Nanobody mutations against dihydroneopterin aldolase

Target, dihydroneopterin aldolase from Gammaproteobacteria: MTKTAITSLQIRQLELRVHLGWPDIERQHEQTVLLDADIFFPAPPKACTTDHLDDTLCYSALINALREYLQTRKFHLIEHLTHEIYQLIRSHLPVKSHLTVRVTKHPEIQGLTGGIQFSYSDD

Starting nanobody, numbered sequentially along the chain like the target: EVQLVESGGGVVQPGGSLRLSCAASGSTISGQLLAWYRQAPGKQRELVALIFRNGRTNSADSVKGRFTISRVNAKDTVYLQMNSLRPEDTALYYCYMHLASEDYYRPYWGQGTLVTVSS

Computed backbone of the complex, before any changes:
């Protein structure tokens, strides 16, 4: 039977307000980072055939949880921020799913037009 | 049917302590995302503390060092130990669990337990 379809949910360029930076003054003010996440399900979610909300990841609940978590924390390094975002998204997913998280910040560095991105992924 | 029932709220003087309990039925809490939220009158709901699925805990900056989230899997119970309480901690406290399995994704909320900190 057809259990071989590859299915994914992708968060693309979600703006998150964070307190991030090694210098205290940078970290004291909110900055915008961009979140990209790729979620591969171990099998097609039941929602593909049932059209029921409980049969797939509720991305609204996930995004709300991300914002609520981040507003209560400050971060020095993009690596740590990315790892914390990864852990929170991971906590909303089944064990067998595959998750990649990428976070982009735009430091004021001459010529760096695409920003700095850190990626954290399952094997 | 999964249910979360909070208890342990009450009236306490500033500087006092309370321990909130949240009993889950209809599901295990083991390996799930768990949290406590609070909502004061006229304010937005605030995430107070959580346990990630890997078991690591975290508390909001406003309660860091004063509040501790914990769990006892054998009792399917989540706790919030609140110390050094302040009037601004007055709120309705909600237990939260996000259940995630291959076939099922669902947030569950308790009904809330009231904490009042006043002299």
């Amino acid at each position: 039977m057809t259990k071989t379809a590859i299915t994914s949910l992708q968060i693309r360029q979600l703006e998150l307000r964070v307190h991030l930076g090694w210098p205290d003054i940078e970290r004291q003010h909110e900055q915008t980072v961009l979140l990209d996440a790729d979620i591969f399900f171990p099998a097609p979610p039941k929602a593909c055939t049932t059209d029921h909300l409980d049969d797939t990841l509720c991305y609204s609940a996930l995004i709300n949880a991300l914002r609520e978590y981040l507003q209560t924390r400050k971060f020095h390094l993009i690596e740590h921020l990315t790892h914390e975002i990864y852990q929170l998204i991971r906590s909303h997913l089944p064990v067998k799913s595959h998750l990649t998280v990428r976070v982009t910040k735009h430091p004021e560095i001459q010529g760096l037009t695409g920003g700095i991105q850190f990626s954290y992924s399952d094997d | 049917e999964v249910q979360l029932v909070e208890s342990g709220g009450g009236v306490v003087q500033p500087g006092g302590s309370l321990r909130l309990s949240c009993a889950a039925s209809g599901s295990t809490i083991s390996g799930q995302l768990l949290a406590w939220y609070r909502q004061a009158p006229g304010k937005q709901r605030e995430l107070v503390a959580l346990i990630f699925r890997n078991g690591r805990t975290n508390s909001a900056d406003s309660v860091k060092g004063r509040f501790t989230i914990s769990r006892v899997n054998a009792k399917d119970t989540v706790y919030l130990q609140m110390n050094s309480l302040r009037p601004e901690d007055t709120a309705l406290y909600y237990c939260y669990m996000h259940l995630a399995s291959e076939d099922y994704y669902r947030p569950y909320w308790g009904q809330g337990t009231l904490v009042t900190v006043s002299s």

All structures and outcomes here came from predicted complexes and their interface scores, not from measurement.

1. The first round made Y105Q in CDR3. The tyrosine had lain against target T56, L57 and P94, its backbone hydrogen-bonded to that of target D54. The variant ranked better and became the working design. Q105 stayed against T56 and L57 and bonded to the T56 backbone. Exposed backbone groups in this target loop probably suited an amide better than a bulky ring.

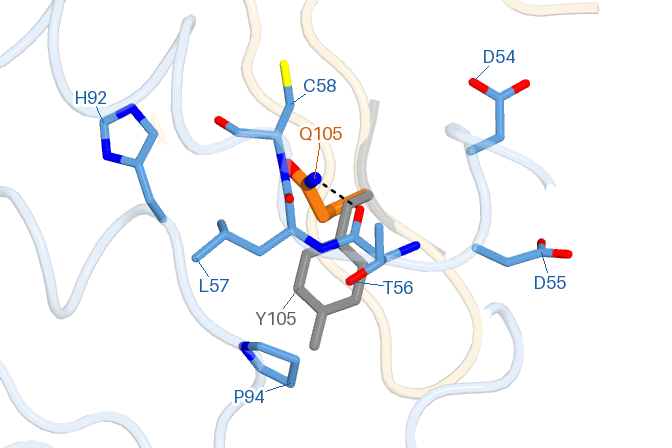
Y105Q beside target D54 to C58 and P94, with the old side chain gray, the new one orange and target residues blue. Each close-up shows one of several predicted models, with close polar atoms joined by dashes; the description keeps to bonds found in a majority of the models.

2. F52S in CDR2 was combined with S101P, R106K and P107F in CDR3. F52 had rested against target Y69, Q87 and L88, while S101 grazed target P94, R106 formed a salt bridge with target D54, and P107 touched target A61. The combination ranked far worse and was dropped. No reliable complex was predicted. Losing the phenyl ring was a plausible cause, though any of the mutations could have contributed.

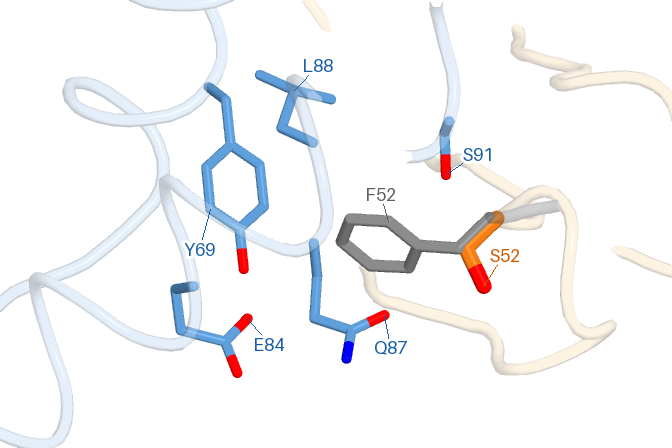
F52S overlaid on the earlier pose, near target Y69, Q87 and L88.

3. H98T replaced a CDR3 histidine that sat against target H92. By the score it was far inferior, and H98 stayed. Threonine still touched H92, and bonds appeared elsewhere, including a salt bridge from binder R45 to target E68. The contacts did not explain the drop, although a short, branched side chain may have filled the space less well than a ring.

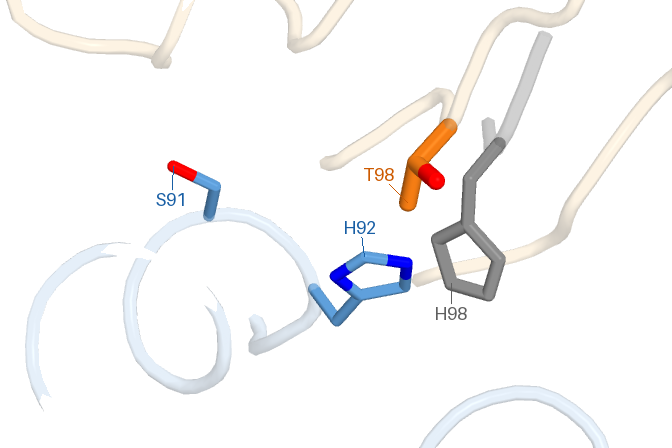
H98T with target S91 and H92.

4. H98Y changed the same histidine beside target H92, and Y104L replaced a tyrosine that only brushed target D54. The pair ranked better and joined the working design. Y98 kept the H92 contact, reached target C58 and A61, and hydrogen-bonded to the C58 backbone. L104 settled against D54, and binder L33 gained contact with target L88. A longer ring with a polar tip seemed suited to spanning the gap between target loop and helix, but neither mutation was tested alone.

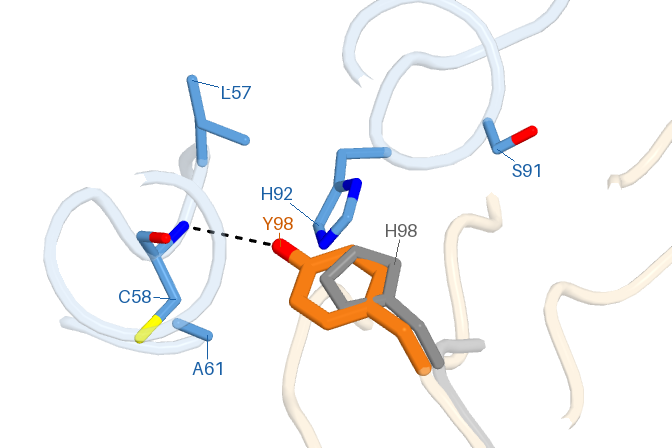
H98Y among target C58, A61 and H92.

5. This round made F52H, R53Q, R56N and Y98I. F52 had covered target Y69, Q87 and L88, R53 had bonded to target S91 and the L93 backbone, and R56 had paired with target E84. Y98 had spanned target C58, A61 and H92. The variant ranked far worse and was discarded. Its placement on the target was uncertain, perhaps because the aromatic contacts at binder positions 52 and 98 were altered together.

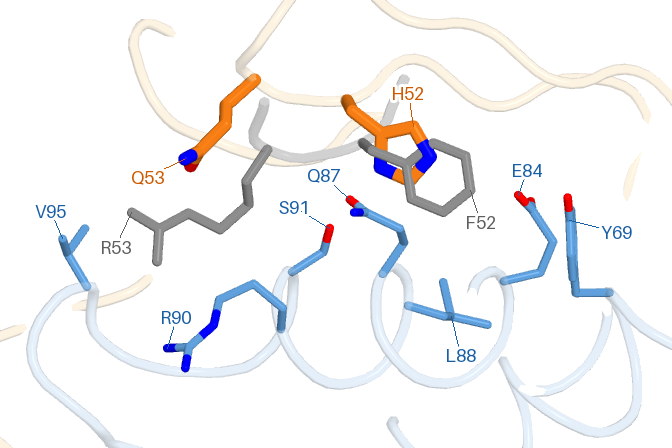
F52H and R53Q overlaid on the earlier pose, near target Y69, Q87, L88 and S91.

6. L50I and N58D in CDR2 came with L104M and R106L in CDR3. L50 had touched target Y69, and N58 had hydrogen-bonded to target Y69 and R73. L104 and R106 had both met target D54, the arginine through a salt bridge. The result was far inferior by the score and was not kept. I50 and M104 made only glancing contacts, and both the R106 salt bridge and binder Q105's backbone bond to D54 disappeared. D58 paired with R73 but sat near the like charge of target E84. Looser packing and repulsion may have outweighed the new bonds.

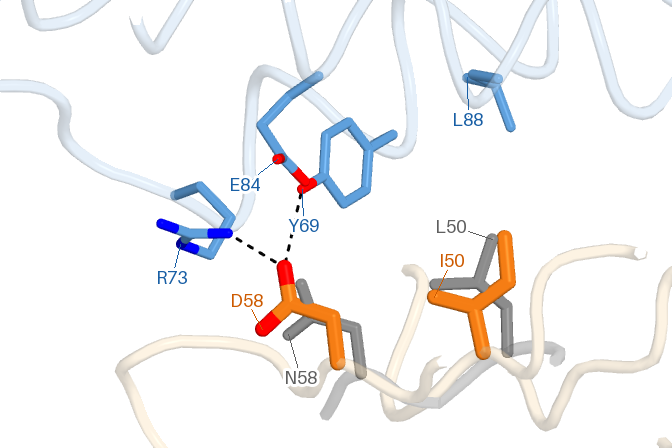
N58D and L50I with target Y69, R73, E84 and L88.

7. D103G and Q105L both fell in CDR3. D103 had formed a salt bridge with target K46, and Q105 had touched target T56 and P94 while pairing with the D54 backbone. This variant ranked worse, leaving the working design unchanged. G103 lost the salt bridge. L105 lay against target T56, L57 and P94 without the backbone bond, and binder Y98 lost its packing against target C58. Either loss of polar contact could have mattered.

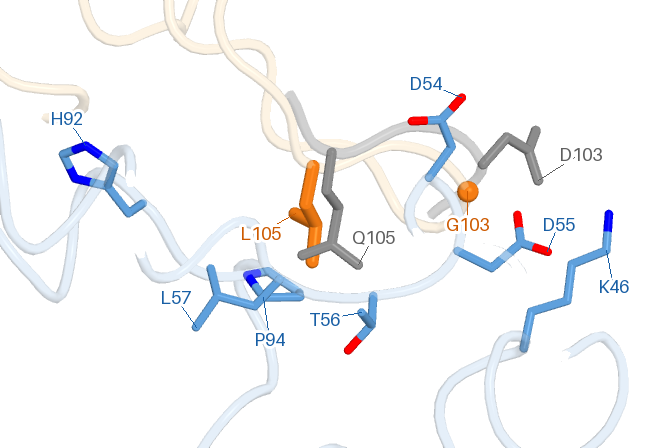
Q105L and D103G near target K46, D54, T56, L57 and P94.

8. L33S in CDR1 was paired with Q105Y. L33 had leaned on target L88 and S91, and Q105 on target T56 and P94, with its backbone bond to target D54. The pair ranked far worse and was set aside. Y105 made broad contact, reaching target F41, but S33 hardly reached S91, and binder F52 slipped off target Y69 and L88. Tyrosine had already been inferior to glutamine in round 1, and the serine probably added to the cost by loosening the hydrophobic cluster.

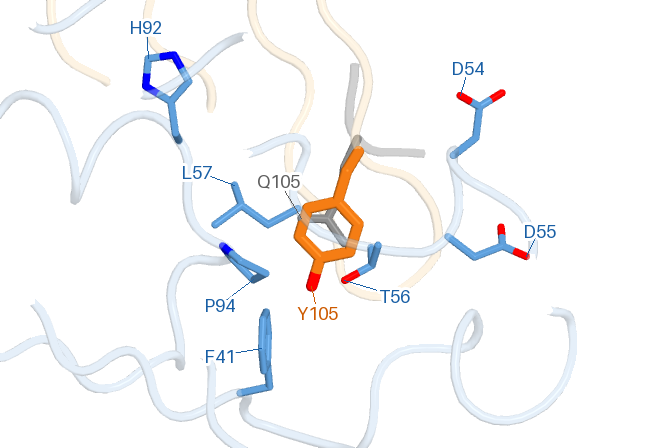
Q105Y with target F41, D54 to L57 and P94.

9. R53T, T57P and N58S changed CDR2, and L99I changed CDR3. R53 had bonded to target S91 and the L93 backbone, and N58 to target Y69 and R73. Neither T57 nor L99 had a consistent target contact. Superior by the score, this variant became the working design. T53 gave up the L93 bond but kept its backbone bond to S91 and added one from its side chain. S58 retained R73, while P57 and I99 stayed off the target. Binder S59 gained a backbone bond to R73 and binder A100 met target H92 and L93, though binder R106 lost its salt bridge. Smaller CDR2 side chains may have allowed a closer fit, but no single mutation could be credited.

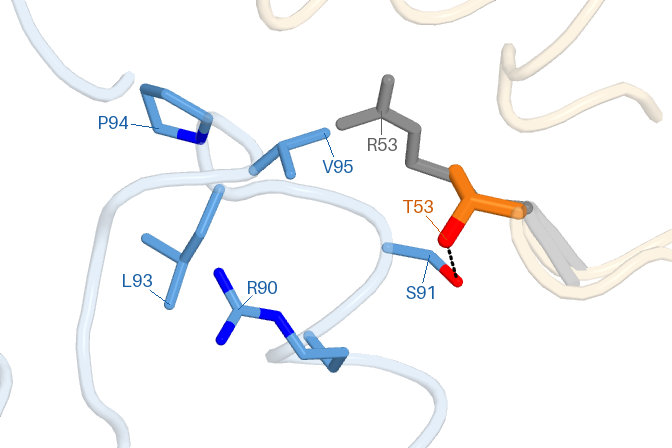
R53T beside target R90, S91 and L93.

10. Next came T53R, S101T, L104I and Q105L. T53 had bonded to target S91, S101 had no lasting contact, and L104 had touched target D54. Q105 had bonded to the backbone of target D54, D55 and L57. The set ranked worse and was dropped. R53 traded the side-chain bond to S91 for one to the target L93 backbone, T101 skimmed target P94, and I104 left the target. L105 made only packing contacts, and binder Y98 lost target C58. The binder's hold on this loop appeared to have loosened, even with its R106 salt bridge restored.

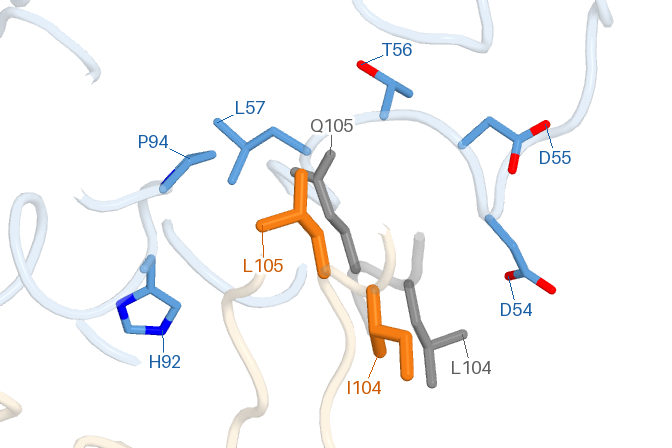
Q105L and L104I near target D54 to L57 and P94.

11. L33E and F52L altered two residues that shared target L88, with L33 also touching target S91 and F52 target Y69 and Q87. By the score the pair was far inferior, and it was not adopted. The prediction gave no dependable pose. A charge beside L88 would be costly to bury, and leucine lacks the flat face of phenylalanine, so either could have been responsible.

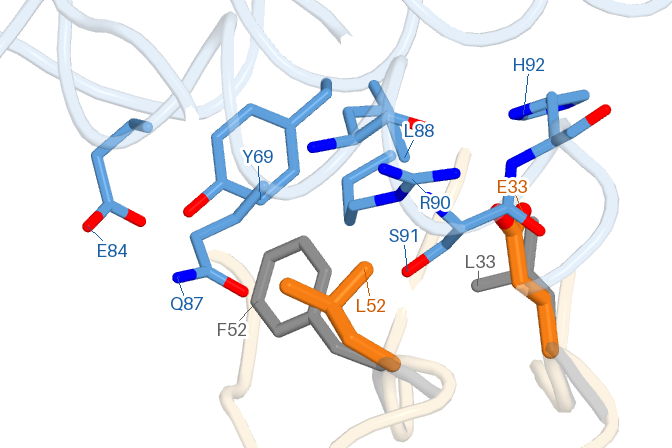
F52L and L33E overlaid on the earlier pose, near target Y69, Q87, L88 and S91.

12. The mutations were F52I, S59G, A100G and R106Y. F52 had sat against target Y69, Q87 and L88, and the S59 backbone had bonded to target R73. A100 had touched target H92 and L93, and R106 target D54. The variant ranked far worse and was discarded. It could not be placed with confidence. Isoleucine may have been a poor substitute for the ring, and the glycines may have made both binder loops too flexible.

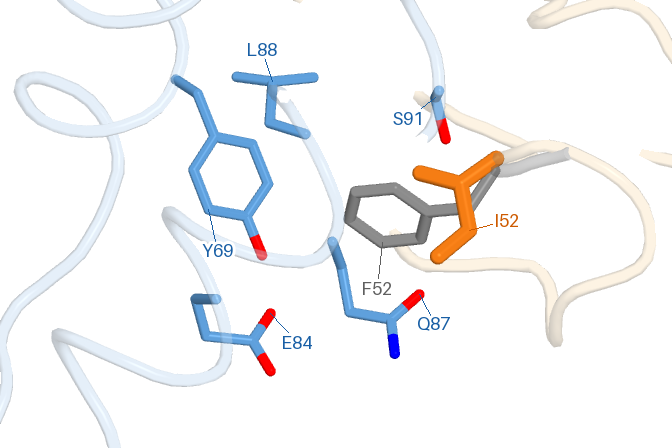
F52I overlaid on the earlier pose, near target Y69, Q87 and L88.

13. S58Q lengthened a CDR2 residue that hydrogen-bonded to target R73. It ranked about level, so S58 stayed. Glutamine lay against target Y69 and R73 without that bond, binder S59 lost its own bond to R73, and binder L47 gained contact with target T72. Added packing seemingly offset the lost bonds.

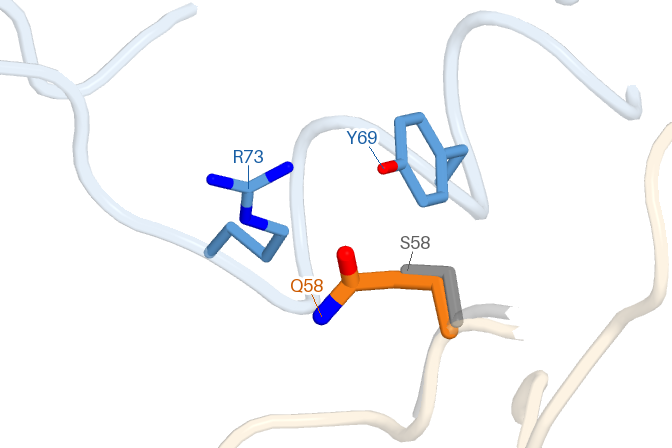
S58Q with target Y69 and R73.

14. T53R and Q105L were tried on their own. T53 had bonded to target S91, and Q105 to the backbone of target D54, D55 and L57. The pair was inferior by the score and was not kept. R53 again reached the target L93 backbone. L105 touched only target L57 and P94, and binder Y98 lost target C58 and A61. Every variant with L105 had weakened Y98's contact with C58, suggesting that the glutamine helped position CDR3, though the arginine's share remained unresolved.

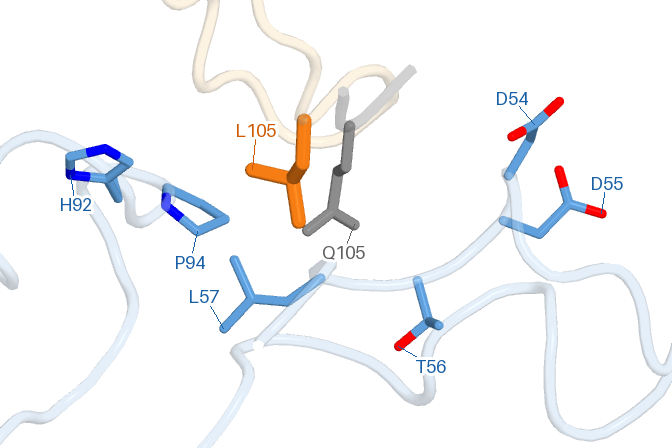
Q105L near target D54 to L57 and P94.

15. L50F enlarged a CDR2 leucine resting against target Y69. It ranked worse, and the working design kept L50. The ring touched both Y69 and target L88, and binder L47 gained target T72. These added contacts did not account for the result, though the ring may have crowded the site beside binder F52.

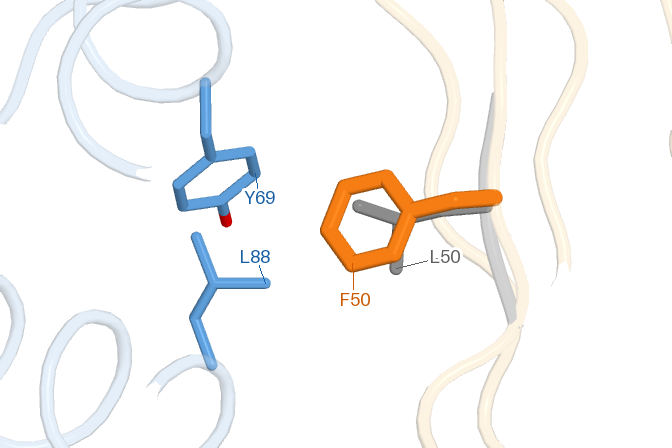
L50F with target Y69 and L88.

16. L33Q, F52S, N54H and R56T were made together. L33 had touched target L88 and S91, and F52 target Y69, Q87 and L88. N54 had hydrogen-bonded to Q87, and R56 had formed a salt bridge with target E84. The combination ranked far worse and was dropped. No trustworthy pose emerged, plausibly because both hydrophobic partners of L88 had become polar.

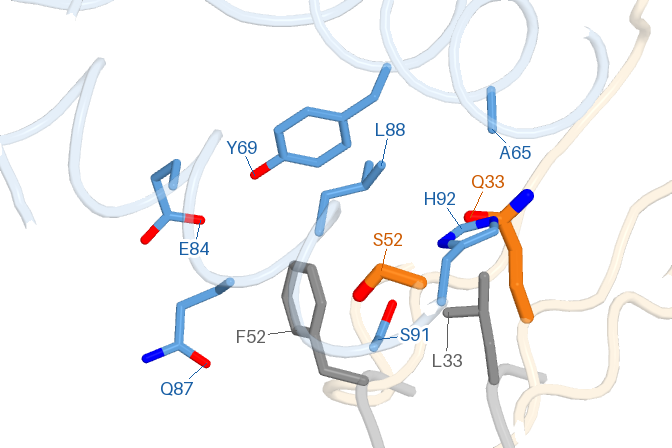
L33Q and F52S near target Y69, Q87, L88 and S91.

17. S59D changed a CDR2 residue whose backbone bonded to target R73. The score was essentially unchanged, and S59 was retained. D59 kept that bond without forming a salt bridge, while binder S58 gained bonds to target Y69 and R73. Because position 59 acted through its backbone, its side chain probably mattered little.

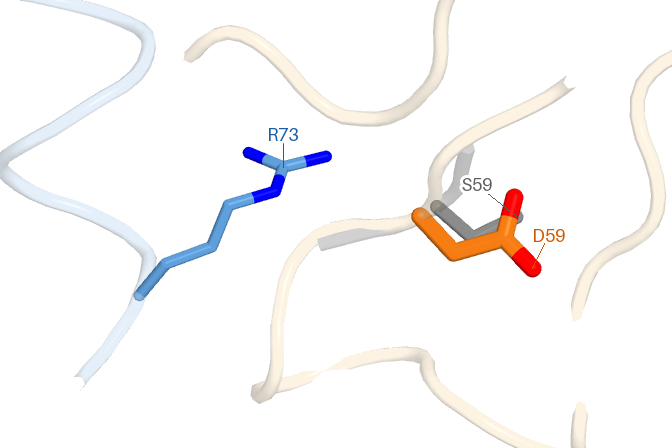
S59D beside target R73.

18. R56E reversed the charge of the CDR2 residue paired with target E84. The variant ranked about the same, so R56 remained. E56 hydrogen-bonded to target Q87 instead, binder S58 gained a bond to target Y69, and binder R106 lost target D54. The salt bridge was apparently replaceable.

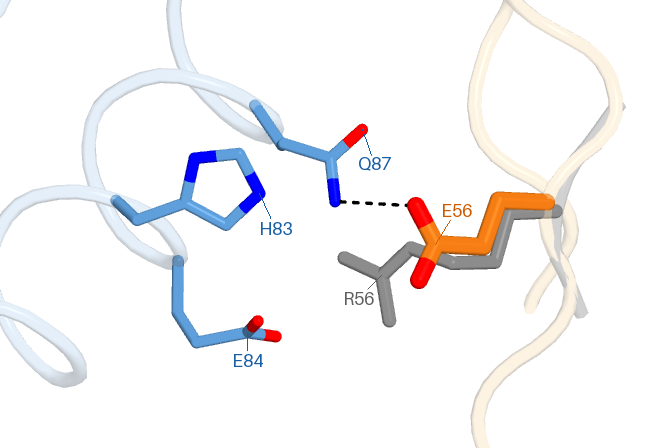
R56E with target H83, E84 and Q87.

The best design overall was the one from round 9, carrying R53T, T57P, N58S, H98Y, L99I, Y104L and Y105Q. It ranked far better than the start, and its interface was predicted with confidence.

Final nanobody: EVQLVESGGGVVQPGGSLRLSCAASGSTISGQLLAWYRQAPGKQRELVALIFTNGRPSSADSVKGRFTISRVNAKDTVYLQMNSLRPEDTALYYCYMYIASEDLQRPYWGQGTLVTVSS

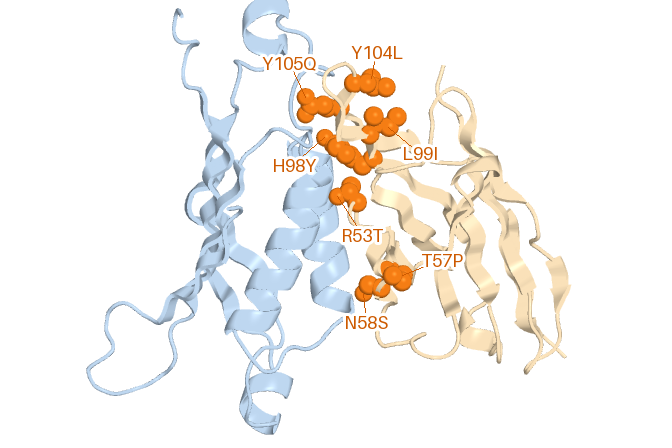
The final complex, with the target pale blue, the binder pale orange and side chains that differ from the start shown as orange spheres.

The predictions favored a hydrophobic cluster of binder L33, L50 and F52 over target Y69 and L88. Every variant that replaced F52 or L33 ranked far worse, although always with other mutations present, and even the added contact of phenylalanine at 50 was unfavorable. Around this cluster, binder T53, N54 and S58 offered short polar side chains to target S91, Q87 and R73. Framework Y37, R45 and L47 met target E68, and framework A60 and D61 met target T72, but these were never varied.

In CDR3, the predictions favored an aromatic residue at 98, with tyrosine linking target C58, A61 and H92, and glutamine at 105 to bond with the backbone of the target loop from D54 to L57. Binder L104 and D103 supported them at target D54 and K46, though neither was tested alone. Binder positions 56, 58 and 59 each tolerated a polar or charged substitution. The changes to avoid, by these predictions, were small or polar residues in the hydrophobic cluster, loss of the ring at 52, short branched residues at 98, and leucine or tyrosine at 105.